User: The target is a stress-response A/B barrel domain-containing protein from Rhodobacterales.

Target sequence: MIRHIAFFSAIDPNDLDEIEAGLWILKDNPHALRFSVARNLAVDEIPGPHPDFVVMADIKDTAALAAYKAHPLYAESIRRVRPLRDIRVAADLMVEDPS

Starting nanobody, numbered sequentially along its chain: EVQLVESGGGLVQAGGSLRLFCAASGFTYRKSEMAWLRQAPGKRREWVADIEPDGDLYYADSVKDRFTISRDNAKNTVSLQMNSLKPEDTAIYFCARQQVEYIGGLPDVAGARRYWGQGTQVTVSS

This is the structural model for those sequences.
Amino acid sequence: MIRHIAFFSAIDPNDLDEIEAGLWILKDNPHALRFSVARNLAVDEIPGPHPDFVVMADIKDTAALAAYKAHPLYAESIRRVRPLRDIRVAADLMVEDPS
Amino acid sequence: EVQLVESGGGLVQAGGSLRLFCAASGFTYRKSEMAWLRQAPGKRREWVADIEPDGDLYYADSVKDRFTISRDNAKNTVSLQMNSLKPEDTAIYFCARQQVEYIGGLPDVAGARRYWGQGTQVTVSS
């Protein structure tokens, strides 16, 4: 199983709610077996800008990850979020299936 | 010093073509997202196209099949070929490039930065 993790920041803090809504539409992507968006608590005192959001999706395999990115909801999320977000950084982790 | 400079804008008649270029300098990492966005007068900034670090390409529906984003890693440039231009394509076009270091195959999220050019004007007359 692949755990897809993405970090996002906003250009303008006034857009945080709109970005979050645009990320949450991905919960209905059928290739996301589990999905969440959360705001960063930003409690780490490391210098520099911190991401505003973390997105996590559990995806079956690399073929499903490609299908997740090809899905119309992914394109719609891009259309809503990319004009407003500053950074997006992602990692894909191989994780054990829980069952 | 990190710098992005757009060029290739200008005035063109509807149905015409332009090619925009974005020259990058001062970047220490090659694996980065590169994007084109645009802003028309009185409107919010709109995403146009990007190329992800893995090479995947994405286009806004409004420009799909008319615009092509491409990257030349040797010249450290990204370009946007714009065909079949329409008056609604009139805007200031910005390139953006994310810089992030990968350490042991993982991204340094706290060090990630996105840089923007000053923009180039594209005007499409009817």
């Amino acid at each position: 199983m692949i755990r897809h993790i993405a970090f996002f920041s906003a250009i303008d803090p006034n857009d945080l709610d709109e970005i979050e809504a645009g990320l949450w539409i991905l919960k209905d992507n059928p290739h996301a077996l589990r999905f969440s968006v959360a705001r960063n608590l930003a409690v780490d005192e490391i210098p520099g800008p911190h991401p505003d959001f973390v997105v996590m999706a559990d995806i079956k395999d690399t073929a499903a990850l490609a299908a997740y990115k090809a899905h119309p909801l992914y394109a719609e999320s891009i259309r809503r979020v990319r004009p407003l977000r500053d950074i997006r950084v992602a990692a894909d982790l191989m994780v054990e299936d829980p069952s | 010093e990190v710098q992005l400079v757009e060029s290739g804008g200008g005035l063109v008649q509807a149905g015409g073509s332009l090619r925009l270029f974005c020259a990058a300098s001062g970047f220490t990492y090659r694996k980065s997202e590169m994007a084109w966005l645009r802003q028309a007068p009185g409107k919010r900034r709109e995403w146009v196209a990007d190329i992800e670090p893995d090479g995947d390409l994405y286009y806004a529906d409004s420009v799909k099949d008319r615009f092509t984003i491409s990257r030349d890693n040797a010249k450290n440039t990204v370009s946007l070929q714009m065909n079949s231009l329409k008056p609604e394509d009139t805007a200031i076009y910005f390139c953006a490039r994310q810089q992030v270091e990968y350490i042991g195959g993982l991204p340094d999220v706290a060090g990630a930065r996105r840089y923007w050019g000053q923009g180039t004007q594209v005007t499409v007359s009817s």

Every structure and binding outcome here is predicted, and none is measured.

What does Pro107Ile do to the binder?

Reply: It is predicted to weaken binding. Pro107, in CDR3, rests against the target's strand residues Val89 and Ala91, whereas isoleucine only grazes Val89. The compact ring probably fits this surface better than a branched chain. The starting design remains the running best.

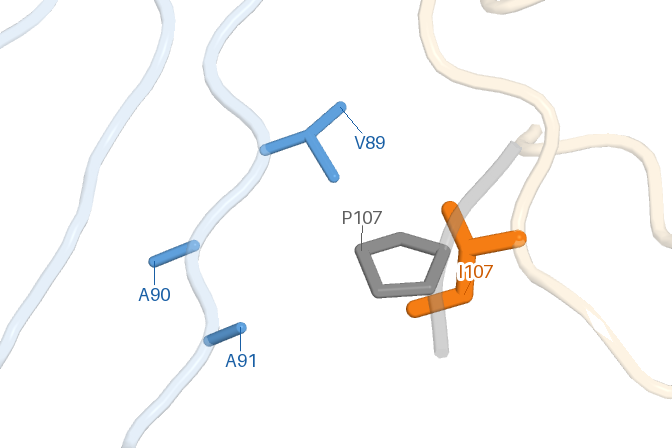
Pro107Ile beside target Val89, Ala90 and Ala91, with the old side chain gray, the new one orange and the target's residues blue. The close-ups each come from a single predicted structure, whose polar contacts are dashed; some don't hold up in repeat predictions, and the text doesn't count them.

User: What about Asp54Tyr/Gln98Ile/Arg113Tyr?

Reply: This mutant comes out far behind in the prediction, with no reliable pose. In CDR3, Gln98 lies against target Ile87 and hydrogen-bonds to the backbone of target Arg88, while binder Asp54 and Arg113 make only glancing contact. An isoleucine side chain cannot make that bond, a plausible cost, though no edit is isolated.

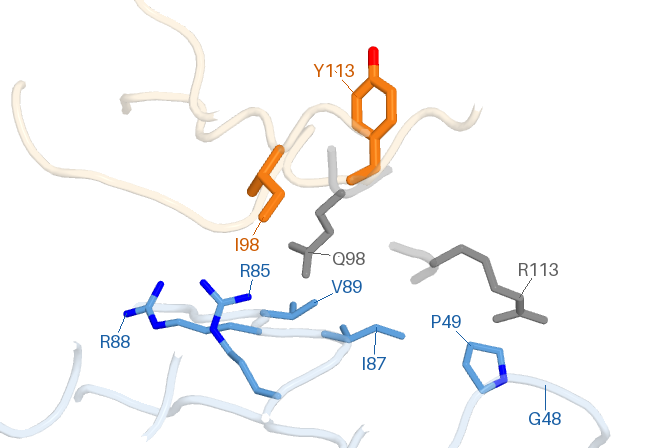
Gln98Ile and Arg113Tyr near target Pro49, Ile87 and Arg88.

User: How does Glu33Trp fare?

Reply: It is much less likely to bind, by the model. Glu33, in CDR1, forms a salt bridge with target Arg85, and with tryptophan there the binder has no dependable placement. Both the lost charge and the added bulk could matter.

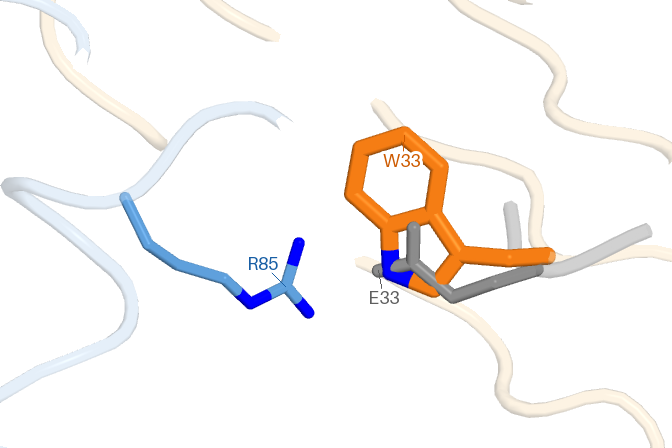
Glu33Trp beside target Arg85.

User: And Glu33Ser/Arg113Trp?

Reply: A far weaker binder is expected, again without a trustworthy pose. Serine also removes the charge facing target Arg85, so both replacements fit a need for an acid at binder position 33. However, the bulky Trp113 in CDR3 may share the blame.

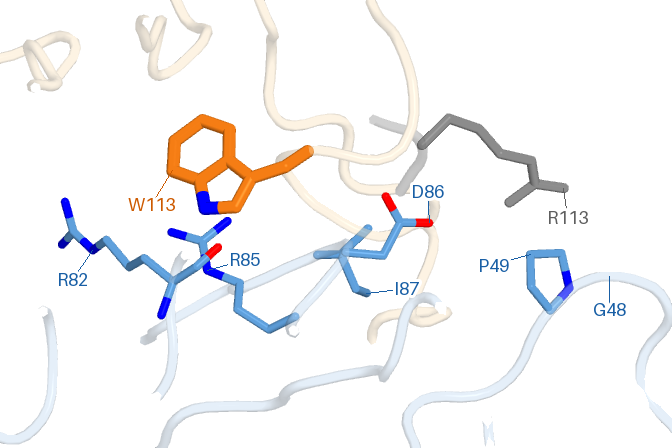
Arg113Trp, with the mutant laid onto the earlier design's pose, near target Pro49, Asp86 and Ile87.

User: What happens with Met34Ser/Val109Ile?

Reply: The pair is predicted to strengthen binding greatly, and this mutant becomes the running best. In CDR3, Ile109 meets the same target residues as valine, Phe7, Pro51 and Val89, and its extra carbon may fill that hydrophobic patch better. Position 34, in CDR1, has no lasting target contact before or after.

Elsewhere, binder Glu33 gains a salt bridge to target Arg82, and framework Leu37 and Trp47 settle against target Pro83 and Arg79, respectively. Binder Arg114 loses a hydrogen bond to the backbone of target Asp86. This mutant alone cannot divide the credit between its edits.

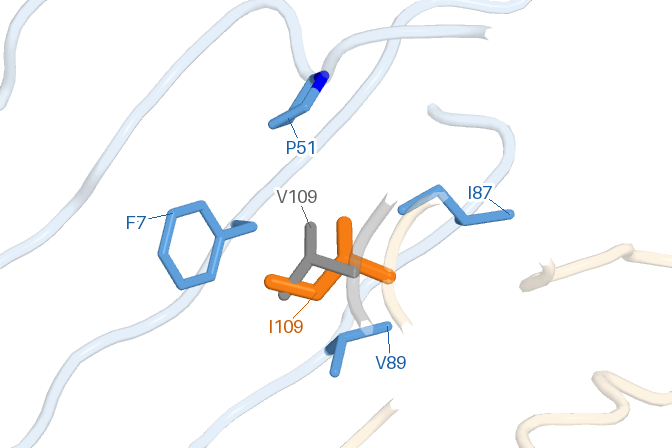
Val109Ile among target Phe7, Pro51, Ile87 and Val89.

User: On that background, what does Ala112Gly/Arg114Lys do?

Reply: It falls far behind in the prediction. Both edits lie in CDR3. Glycine lacks the methyl group that Ala112 sets against target Ile87. Lys114 keeps arginine's hydrogen bond to the backbone of target Arg85, loses the one to Arg82, and holds a positive charge near both. Binder Glu52 also trades its salt bridge with target Arg82 for a hydrogen bond to target Tyr74. Looser packing and repulsion may both contribute.

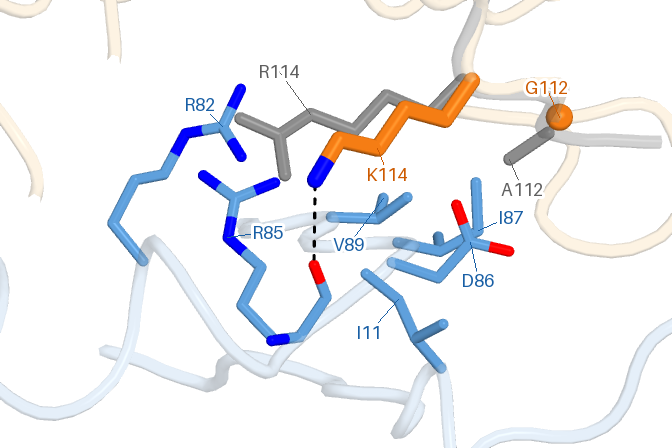
Ala112Gly and Arg114Lys near target Arg82, Arg85, Asp86 and Ile87.

User: What about Glu52Tyr/Gln98Trp/Ile109Leu?

Reply: By the model, binding becomes much less likely, and no convincing pose emerges. The edits remove a CDR2 acid paired with target Arg82, replace the glutamine bonded to target Arg88's backbone with a large ring, and reshape the side chain at the hydrophobic patch. Any of these could be responsible.

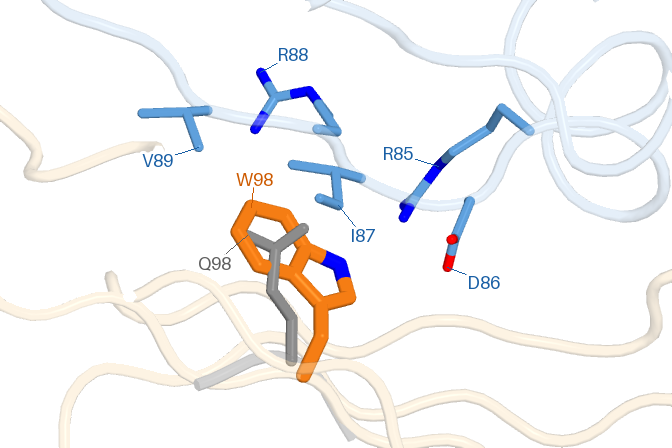
Gln98Trp beside target Arg85, Ile87 and Arg88.

User: How does Asp50Phe/Tyr58His/Arg114Lys compare?

Reply: It is expected to be a much weaker binder than the running best, and its pose is too uncertain to read. In CDR2, Asp50 normally forms a salt bridge with target Arg82, while Tyr58 lies against target Lys69, Tyr74 and Ile78. Losing the acid and shrinking the ring could both hurt, as could the lysine.

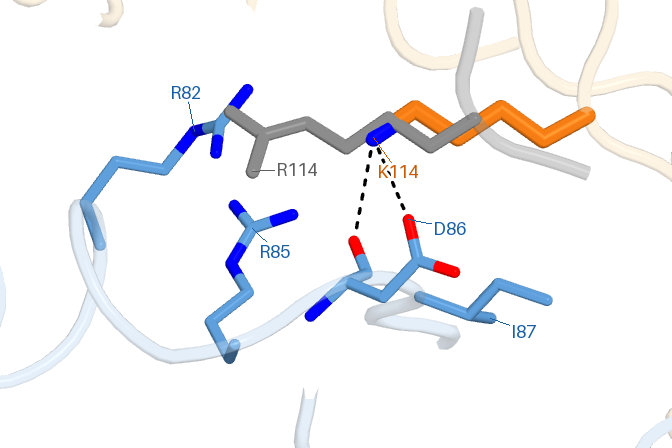
Arg114Lys near target Arg82, Arg85 and Asp86.

User: And Glu52Thr/Val100Ile?

Reply: These edits are predicted to weaken binding sharply. Short, neutral Thr52 loses the salt bridge to target Arg82 and finds no stable substitute, while Ile100 in CDR3 keeps valine's contact with target Val89. The lost bridge is the more visible suspect, but the larger Ile100 cannot be cleared.

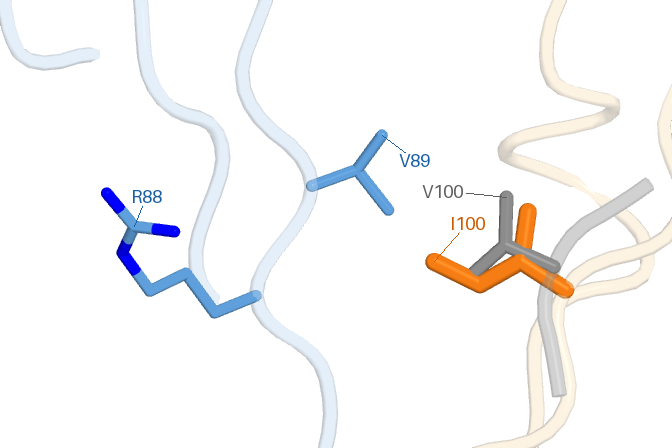
Val100Ile beside target Arg88 and Val89.

User: What does Asp108Asn do?

Reply: It comes out about level in the prediction and is not kept. Neither side chain at this CDR3 position engages the target consistently, which may be why removing the charge matters little. Binder Ile109 loses contact with target Pro51 at no evident cost.

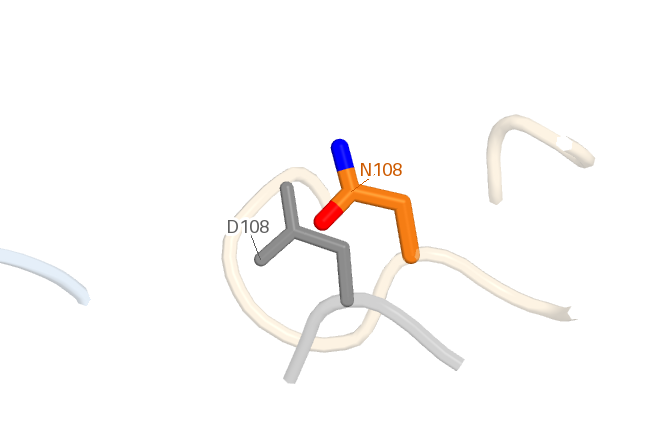
Asp108Asn, with no target residue close enough to draw.

User: What about the reversal, Ile109Val?

Reply: A weaker binder is expected, so Ile109 stays. Valine still reaches target Phe7, Pro51 and Val89, and binder Pro107 gains contact with target Ala91. But binder Leu37 and Arg45 let go of target Pro83, and binder Tyr58 loses its hydrogen bond to target Lys69's backbone. With Ser34 unchanged, this isolates a benefit from isoleucine, perhaps in how the whole binder sits.

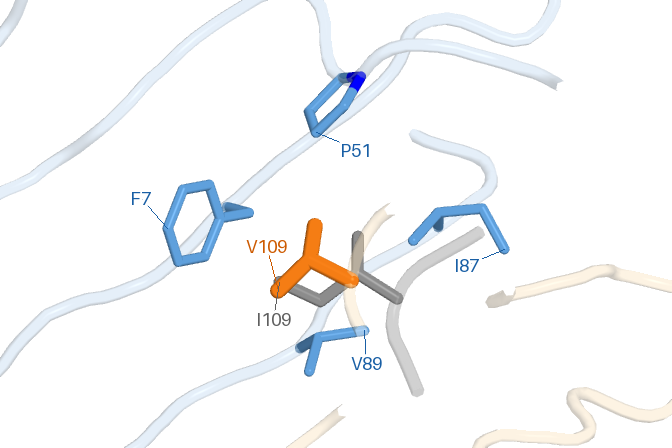
Ile109Val among target Phe7, Pro51, Ile87 and Val89.

User: How does Tyr58Pro fare?

Reply: The prediction puts it behind. Tyr58 bonds to the backbone of target Lys69 and covers the target's helical Tyr74 and Ile78, whereas proline merely brushes target Arg82. Framework Trp116 gains contact with target Ile11, but binder Glu33, Leu37 and Trp47 lose contacts along the helix. The aromatic ring seems to help seat this side of the interface.

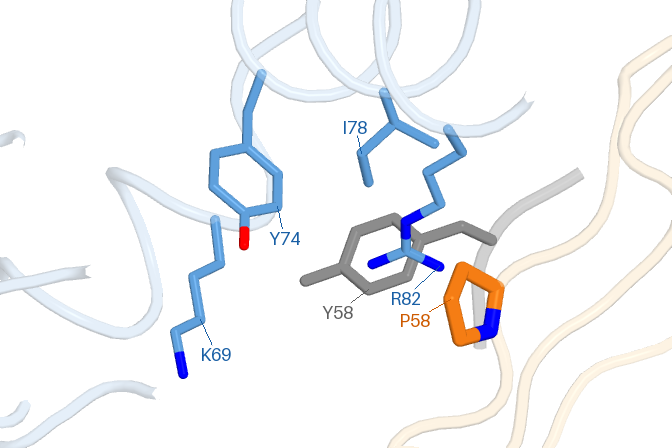
Tyr58Pro near target Lys69, Tyr74, Ile78 and Arg82.

User: And Asp50Phe/Ile109Val/Arg113Leu?

Reply: This mutant is far less likely to bind, by the model, which cannot place it reliably. It removes the Asp50 charge facing target Arg82 and includes the valine already disfavored alone. Both mutants carrying Phe50 lack a clear pose, suggesting that the acid matters, though neither isolates it.

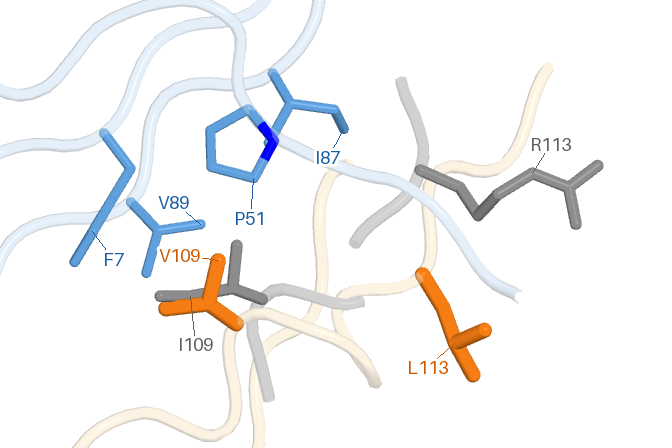
Ile109Val and Arg113Leu with target Phe7, Pro51, Ile87 and Val89.

User: What happens with Pro53Ala/Gln99Asn/Asp108Asn?

Reply: It comes out ahead in the prediction, and all three edits join the running best. None of these positions, 53 in CDR2 or 99 and 108 in CDR3, holds a persistent target contact before or after. Binder Arg114 gains a backbone hydrogen bond to target Asp86, while binder Ile109 leaves target Phe7 and Pro51, and binder Ala112 leaves target Ile87. The contacts do not explain the gain.

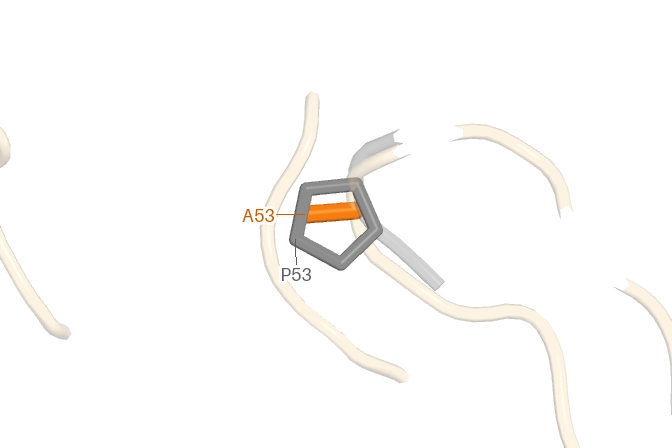
Pro53Ala, with no target residue near enough to draw.

User: From there, what does Arg114His do?

Reply: It is predicted to strengthen binding and gives the new running best. Arg114 bonds to the backbones of target Arg82 and Arg85, but brings its positive charge close to theirs. Histidine, smaller and mostly neutral, hydrogen-bonds to target Arg82 and Asp86 and still rests on Asp86. Binder Ala112 regains target Ile87, although binder Glu52 loses its bridge to target Arg82. Relief of repulsion is a likely reason, and one that lysine would not offer.

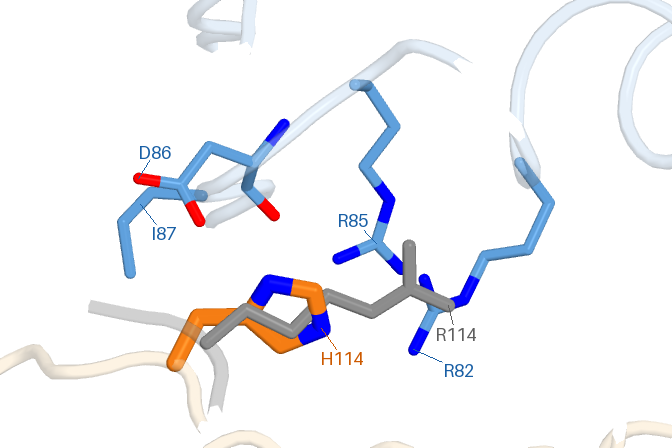
Arg114His beside target Arg82, Arg85, Asp86 and Ile87.

User: What about Pro107Gly/Ala110Val/Arg113Tyr?

Reply: It is expected to bind far more weakly. Gly107 gives up proline's contact with target Val89, and binder positions 110 and 113 lose their light touches on target Pro49 and Ile87. New packing between binder Gln98 and target Arg88 does not compensate. Glycine may also loosen CDR3, but the edits' effects cannot be separated.

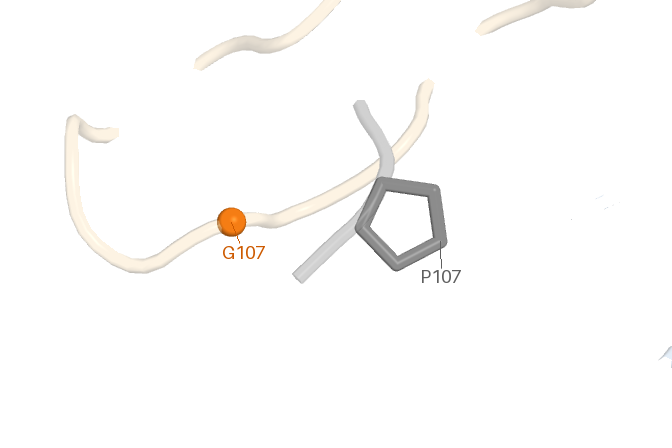
Pro107Gly, with the old binder laid onto the new pose and no target residue close enough to draw.

User: Which design is best overall, and what does this target want from a binder?

Reply: The best carries Met34Ser/Pro53Ala/Gln99Asn/Asp108Asn/Val109Ile/Arg114His. It comes out far ahead of the start in the prediction, with a confidently modelled interface.

Final sequence: EVQLVESGGGLVQAGGSLRLFCAASGFTYRKSESAWLRQAPGKRREWVADIEADGDLYYADSVKDRFTISRDNAKNTVSLQMNSLKPEDTAIYFCARQNVEYIGGLPNIAGARHYWGQGTQVTVSS

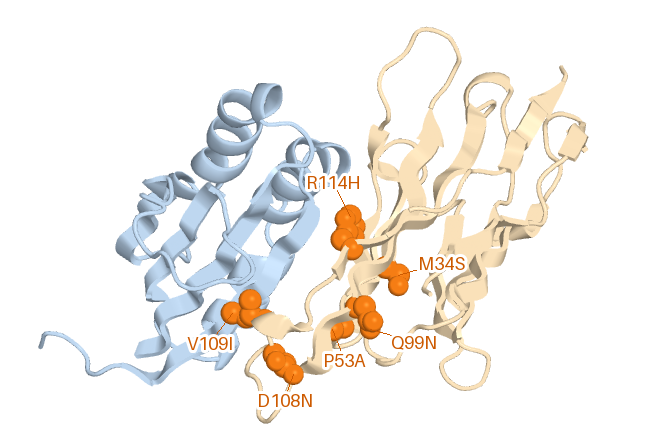
The whole final complex, with the target pale blue, the binder pale orange and side chains that differ from the start as orange spheres.

The predictions favor acids facing the target's Arg82 and Arg85: binder Glu33 pairs with both, and Asp50 with Arg82. Binder Glu52 is less certain, since mutants replacing it fall far behind, yet the final design lacks its bridge. At binder position 114, a mostly neutral hydrogen-bonding side chain is preferred to a positive one.

Along the target's strand from Ile87 to Val89, they favor close hydrophobic packing from binder Val100, Pro107, Ile109 and Ala112, with Gln98 bonding to the backbone. The target's helical face takes the binder's aromatic Trp47 and Tyr58, plus Leu37. Framework Arg44 pairs with target Glu18 and framework Trp116 covers target Ile11, though no framework position is tested.

The predictions argue against replacing Glu33, Tyr58 or Pro107, or shortening Ile109. More tentatively, because the edits come in groups, they disfavor hydrophobic replacements for Asp50 or Gln98 and glycine at CDR3's packing positions.